# Shaping a nanobody against an HPr domain

The target is an HPr domain-containing protein from an unclassified Geomicrobium, and the sequence may be just one domain of it.

Target sequence: MREAQIITIQLDENQTIFELSHCLSRYKSEVFVKKRVGGALYDVNLKSVLGLINLQLKNDDVVTVYAVGHDSREAVEAAVDFLS

Starting nanobody: QVQLVESGGGSVQAGGSLRLSCAASGSVSSIDLMGWFRQAPGKEREGVAALQTGSGTTYYADSVKGRFTVSLDNAKNTVYLQMNSLKPEDTALYYCAAFSFRGGGLSFPGGISYWGQGTQVTVSA

Structure prediction before any mutation:
Amino acid sequence: MREAQIITIQLDENQTIFELSHCLSRYKSEVFVKKRVGGALYDVNLKSVLGLINLQLKNDDVVTVYAVGHDSREAVEAAVDFLS
Amino acid sequence: QVQLVESGGGSVQAGGSLRLSCAASGSVSSIDLMGWFRQAPGKEREGVAALQTGSGTTYYADSVKGRFTVSLDNAKNTVYLQMNSLKPEDTALYYCAAFSFRGGGLSFPGGISYWGQGTQVTVSA
């Protein structure tokens, strides 16, 4: 199953990649973010610390969050709640 | 505020080894994670390896696991990348990066990143 939402990133200074990864660890779905940087489309697993660091998410970035798996709706909702 | 200077790049034949160094200076006590990223011509930049300065926890791209080792000398504020069993597909400009967080975590908003100018690694077949 697949679920997707387009969001604008709005994070507090206290939120972390580790907290996001922990939040998503209870879902079996793989959860991704797509961000366009110039002409390139980056597609990064939200459980990947290296991928998230490389992506350099900043507030006001417009991204697509999507998930694939049985609990994809719940996983996307959790990721969106964290990121926006 | 933080300056990063890479060294150790060069040319080597497949199967060879190289060790990259990245010396950090300036406001180094604020650095929470250091790591290595690479970009080959015509490709997207990708993360290679990183290390949390406090816990020592390391992260590796799947393509380099078992071949590359990231390490830190806290006394010198220097992060290293030991690259073994090099392949032609490892050819890239390698950047050192350092990340400073607010609130003690990997902060997304207002997180500060510092980047070196890169060092070239070329692996011949």

The site combines helical residues, including I17, F18, L50 and I53, with loops around L11 and L57. Numbering runs sequentially along each chain, not by an antibody scheme.

All structures and binding effects here are computed from modelled interfaces, not measured. Each step makes substitutions in the template, the best nanobody so far.

## Step 1

Problem: What do Y59→F in CDR2 and P109→L in CDR3 do?

Solution: Predicted binding is about the same, so the template stays. F59 keeps the target's V49 and L50 but loses F18, while L109 gives up target E13. The binder's F108 gains target L20 and L52, perhaps offsetting those losses.

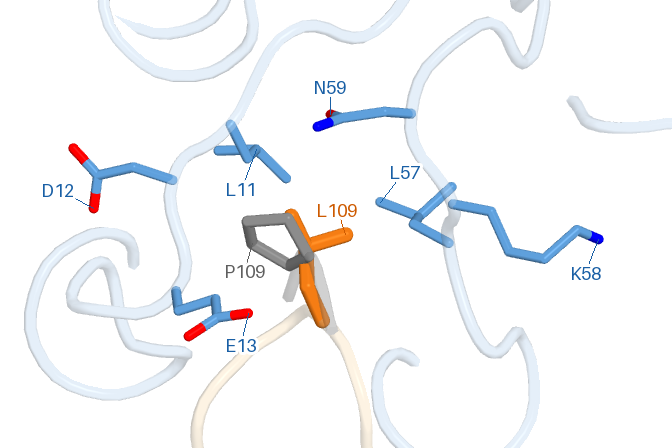
P109→L near target L11, D12 and N59, with the old side chain gray, the new one orange and target residues blue. Dashes in these pictures mark polar contacts in a single prediction; a bond that most other predictions lack is treated as absent in the text.

## Step 2

Problem: How do Y59→A and R102→E in CDR3 fare?

Solution: They are expected to hurt, and the model cannot place the nanobody reliably. Alanine removes the ring covering target F18, V49 and L50, and glutamate brings a like charge to a position beside target E13. Either could be responsible.

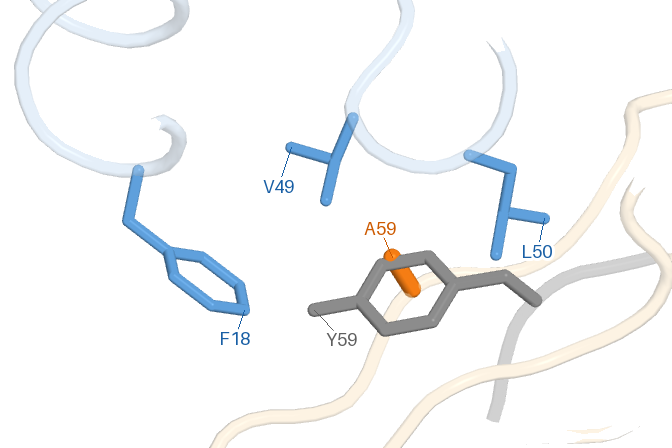
Y59→A with target F18, V49 and L50.

## Step 3

Problem: What about Y59→W with P109→V?

Solution: This pair is expected to help and becomes the template. W59 covers the same hydrophobic patch as tyrosine. V109 keeps target L11 and D12 but leaves E13 and N59, and the binder's S107 now meets E13. These contacts do not clearly explain the gain.

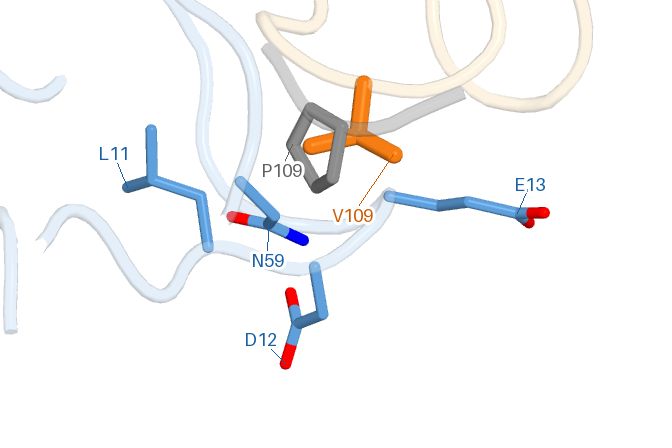
P109→V with target L11, D12, E13 and N59.

## Step 4

Problem: What follows from G104→P and V109→L, both in CDR3?

Solution: By the model, this variant is less likely to bind. P104 makes no lasting contact, and L109 trades target D12 for L57. The binder's L106 loses its backbone hydrogen bond to target I17 and its contact with F18, possibly because proline restricts the loop.

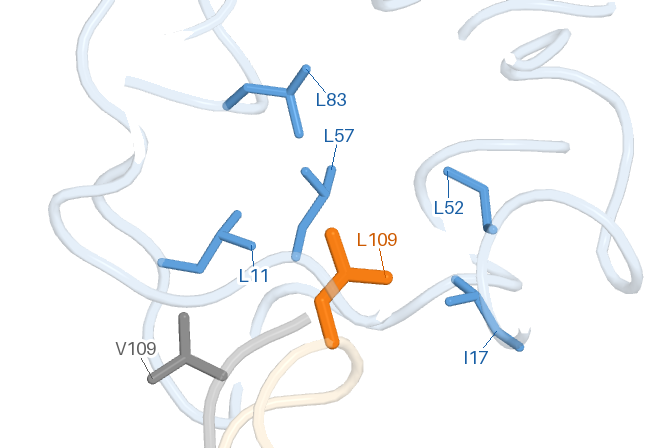
V109→L near target L11 and L57, with the old binder overlaid on the new pose.

## Step 5

Problem: How does CDR3 respond to F99→W and V109→A?

Solution: Predicted binding falls sharply, with no dependable placement. F99 lay against target I53, where tryptophan may be too bulky. Alanine also offers less hydrophobic surface to target L11 than valine did.

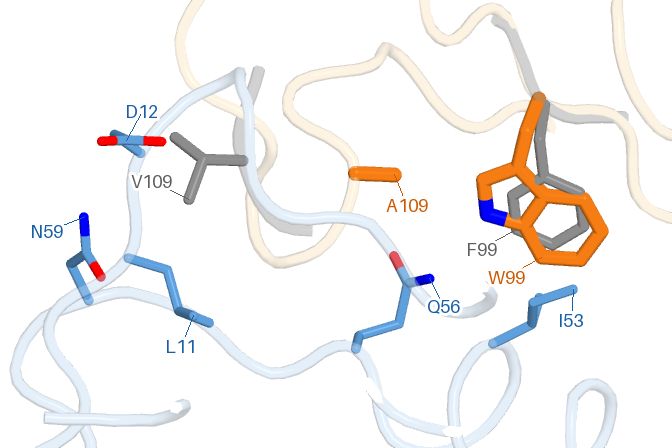
F99→W and V109→A near target I53, L11 and D12, with the variant overlaid on the earlier pose.

## Step 6

Problem: What happens with W59→V and G103→Q in CDR3?

Solution: The model expects them to hurt. Q103 reaches target E13, which glycine only grazed, but V59 holds just L50, losing F18 and V49. Valine seems too small to span that patch.

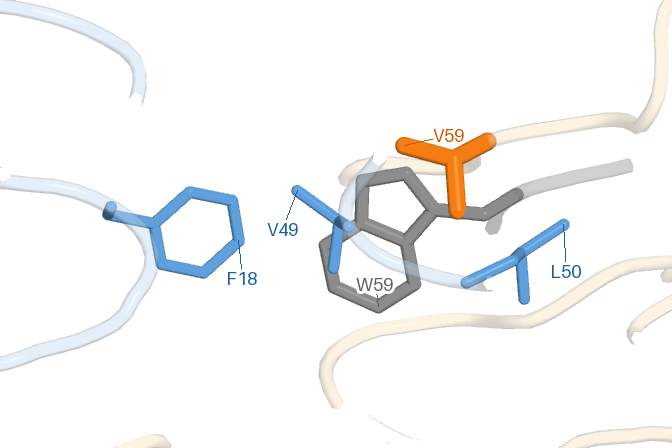
W59→V with target F18, V49 and L50.

## Step 7

Problem: What do two CDR3 aspartates, G103→D and F108→D, bring?

Solution: Binding becomes far less likely by the model, which finds no convincing arrangement. F108 occupied a hydrophobic pocket lined by target L11, I17, L20, L52, L57 and F82, where burying a charge should be costly. D103 may also repel target E13.

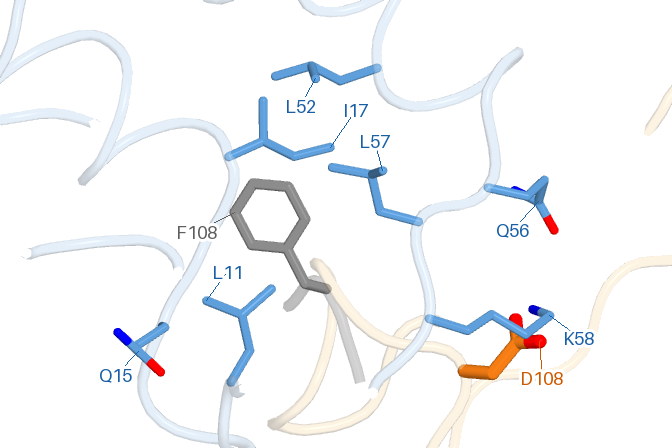
F108→D near target L11, I17 and L52, with the variant overlaid on the earlier pose.

## Step 8

Problem: How about A50→E in CDR2 with F108→I?

Solution: These are expected to hurt badly, and the placement is again uncertain. Glutamate puts a charge where alanine brushed the target's hydrophobic L50. Isoleucine is nonpolar, but branching next to the backbone may fit the pocket poorly. The two effects cannot be separated.

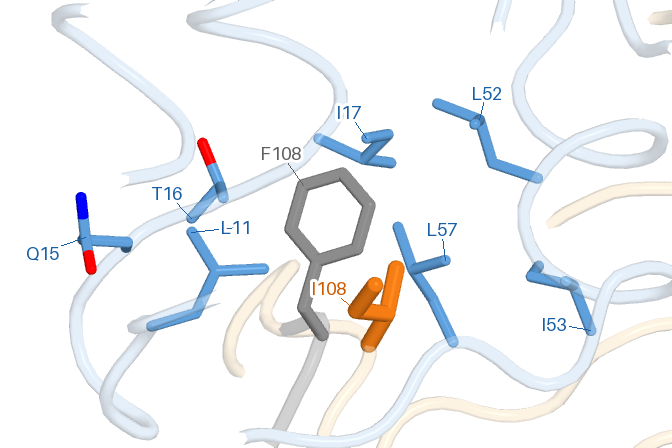
F108→I with target L11, I17 and L52.

## Step 9

Problem: What is the effect of S107→G and F108→G in CDR3?

Solution: Predicted binding weakens. G107 drops the serine's contact with target E13, and G108 leaves the pocket without its ring. The nanobody settles differently, and its L106 loses the hydrogen bond to target I17, suggesting that residue 108 anchors the loop.

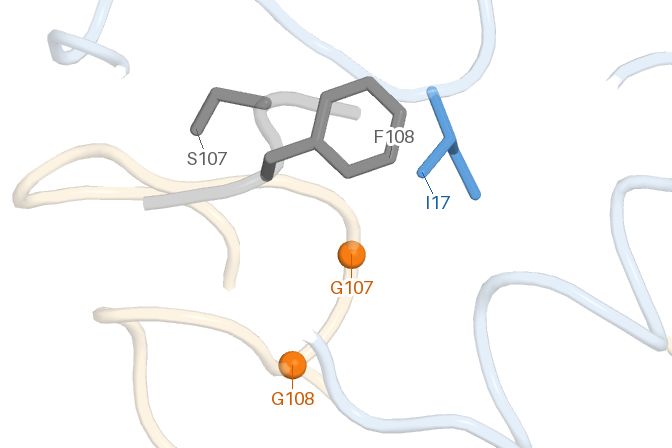
S107→G and F108→G near target I17, with the old binder overlaid on the new pose.

## Step 10

Problem: Where do W59→Y and F108→L lead?

Solution: The model rates this variant more likely to bind, making it the template. Y59 keeps target F18, V49 and L50. L108 retains most of the pocket and the backbone hydrogen bond to target Q15. It gives up target L57, which the binder's V109 picks up along with K58, while the binder's F101 gains target I53. The smaller leucine may let its neighbors settle closer.

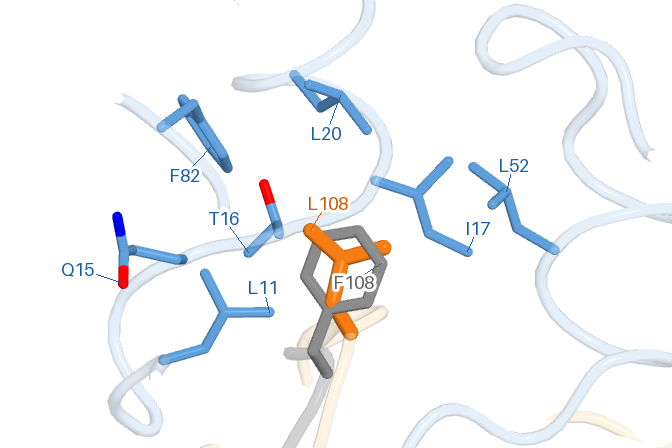
F108→L among target L11, I17, L20, L52 and F82.

## Step 11

Problem: What do A50→I and V109→Y do?

Solution: They are expected to hurt greatly. I50 presses against the target's L50, but the binder's Y59 loses that same contact. Y109 keeps target L11 while losing L57 and K58. Both larger side chains may crowd the interface.

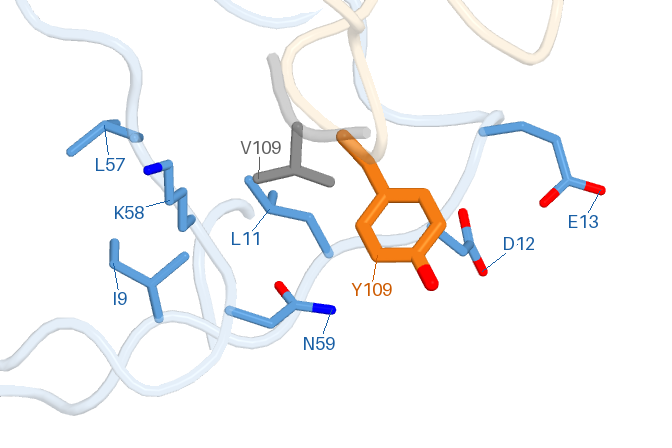
V109→Y with target L11, L57 and K58.

## Step 12

Problem: How do Q52→R in CDR2 and F101→D in CDR3 fare?

Solution: Predicted binding hardly moves, and the template stays. Q52 only skimmed target F18, F101 rested on target I53, and neither replacement holds a contact. The binder's S107 gains a hydrogen bond to the backbone of target E13, which may compensate.

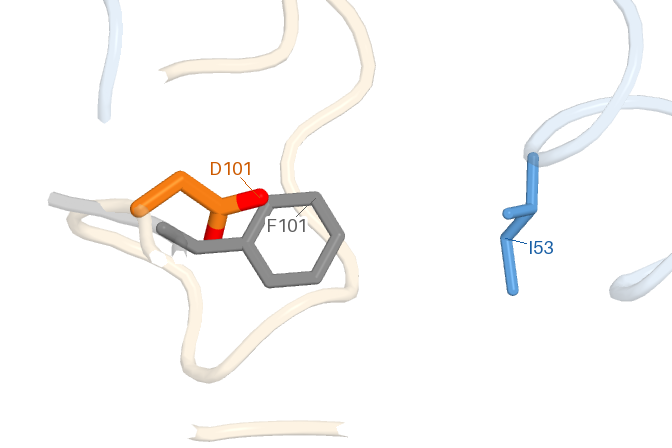
F101→D with target I53.

## Step 13

Problem: What comes of L106→W and S107→R in CDR3?

Solution: The variant is far less likely to bind, by the model. W106 keeps target I17 and F18 and adds V49 and I53, while R107 hydrogen-bonds to the backbone of target E13. However, the binder's F37 and F101 lose I53, and its R102 loses E13. The bulky newcomers may displace existing partners.

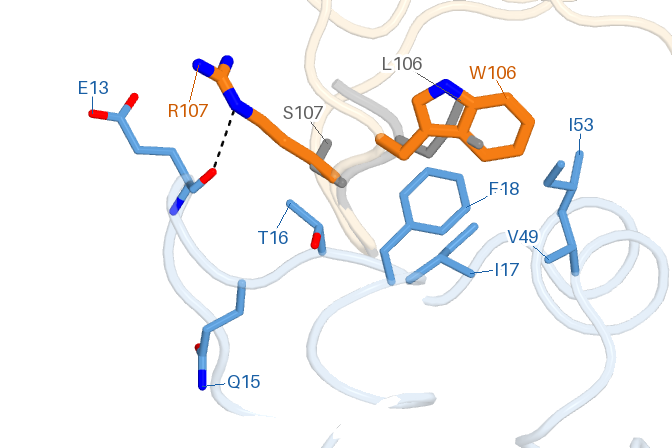
L106→W and S107→R with target E13, I17, F18, V49 and I53.

## Step 14

Problem: What about G105→L and I112→K, both in CDR3?

Solution: Together they are expected to help, and both enter the template. L105 lies against target T16, where glycine made no lasting contact, plausibly adding buried surface. Residue 112 has no stable partner before or after, so contacts cannot explain any part it plays.

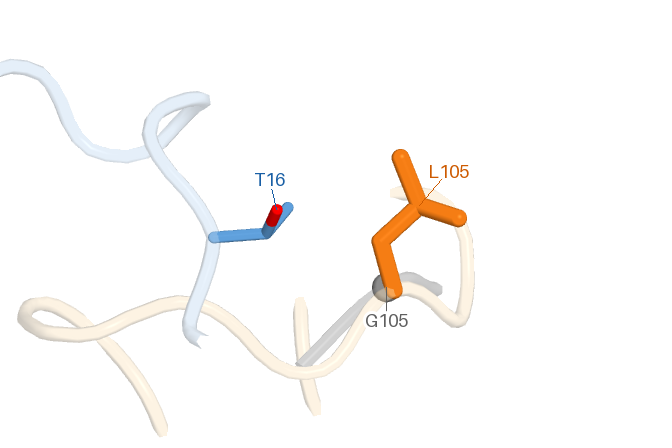
G105→L with target T16.

## Step 15

Problem: What happens with F99→T and L106→N?

Solution: A large loss of binding is predicted. T99 only grazes target I53, and N106 loses both target F18 and the backbone hydrogen bond to I17. The binder's L105 and L108 lose contacts too. These hydrophobic spots appear poorly served by small polar side chains.

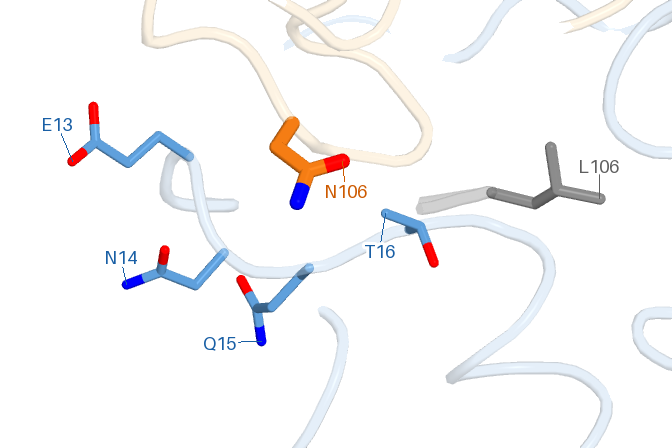
L106→N near target Q15 and T16, with the old binder overlaid on the new pose.

## Step 16

Problem: What do the reversions L105→G and L108→F do?

Solution: The model expects them to hurt considerably. G105 scarcely reaches target T16. F108 fills the pocket, trading target L52 for L57, but the binder's V109 loses L57 and K58, and its F101 loses target I53. This mirrors step 10 and suggests that leucine suits the loop better, though both positions changed.

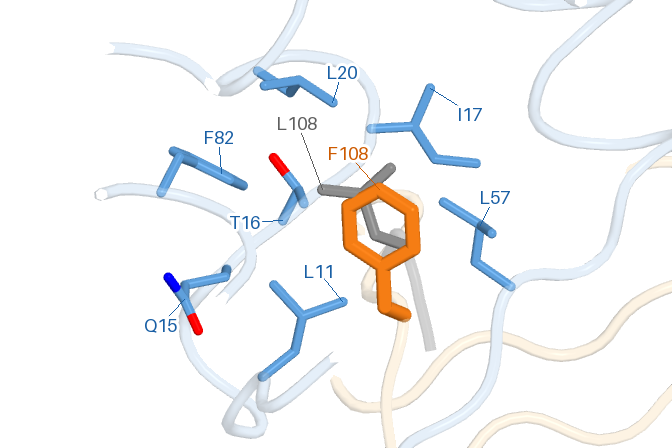
L108→F among target L11, I17, L20, L57 and F82.

## Step 17

Problem: How do L108→G and V109→S fare?

Solution: Predicted binding drops steeply. G108 vacates the pocket, and S109 lets go of target L11, L57 and K58. The nanobody moves, and its L106 loses target I17 and F18, much as in step 9.

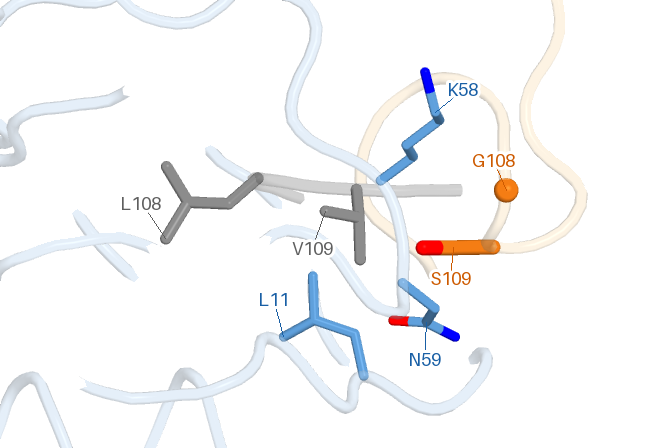
L108→G and V109→S near target L11, K58 and N59, with the old binder overlaid on the new pose.

## What the target wants

The best design comes from step 14 and differs from the start by G105→L, F108→L, P109→V and I112→K. It is predicted to bind far better, with moderate confidence in the interface.

Final nanobody: QVQLVESGGGSVQAGGSLRLSCAASGSVSSIDLMGWFRQAPGKEREGVAALQTGSGTTYYADSVKGRFTVSLDNAKNTVYLQMNSLKPEDTALYYCAAFSFRGGLLSLVGGKSYWGQGTQVTVSA

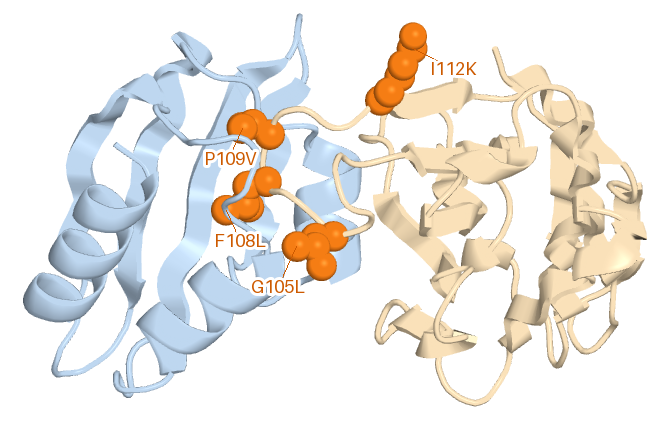
The final complex, with the target pale blue, the binder pale orange and changed side chains as orange spheres.

The predictions favor a CDR3 of moderately sized hydrophobic side chains. L108 fills the central pocket, V109 covers target L11 and L57, L106 meets F18, and L105 meets T16. Backbone hydrogen bonds from the binder's 106 and 108 to target I17 and Q15 secure the loop.

Around this core, the model favors an aromatic residue at 59 across target F18, V49 and L50, and phenylalanine at 99 against I53. The framework's R45 hydrogen-bonds to target N54, and CDR3's S113 to Q56, although neither was varied.

Because substitutions came in pairs, individual lessons are inferences. The predictions argue against charge or glycine at 108, small side chains at 59, extra bulk at 50, 99, 106 or 109, and acidic residues at 102 or 103 beside target E13. New contacts appear to offer little when they displace existing ones.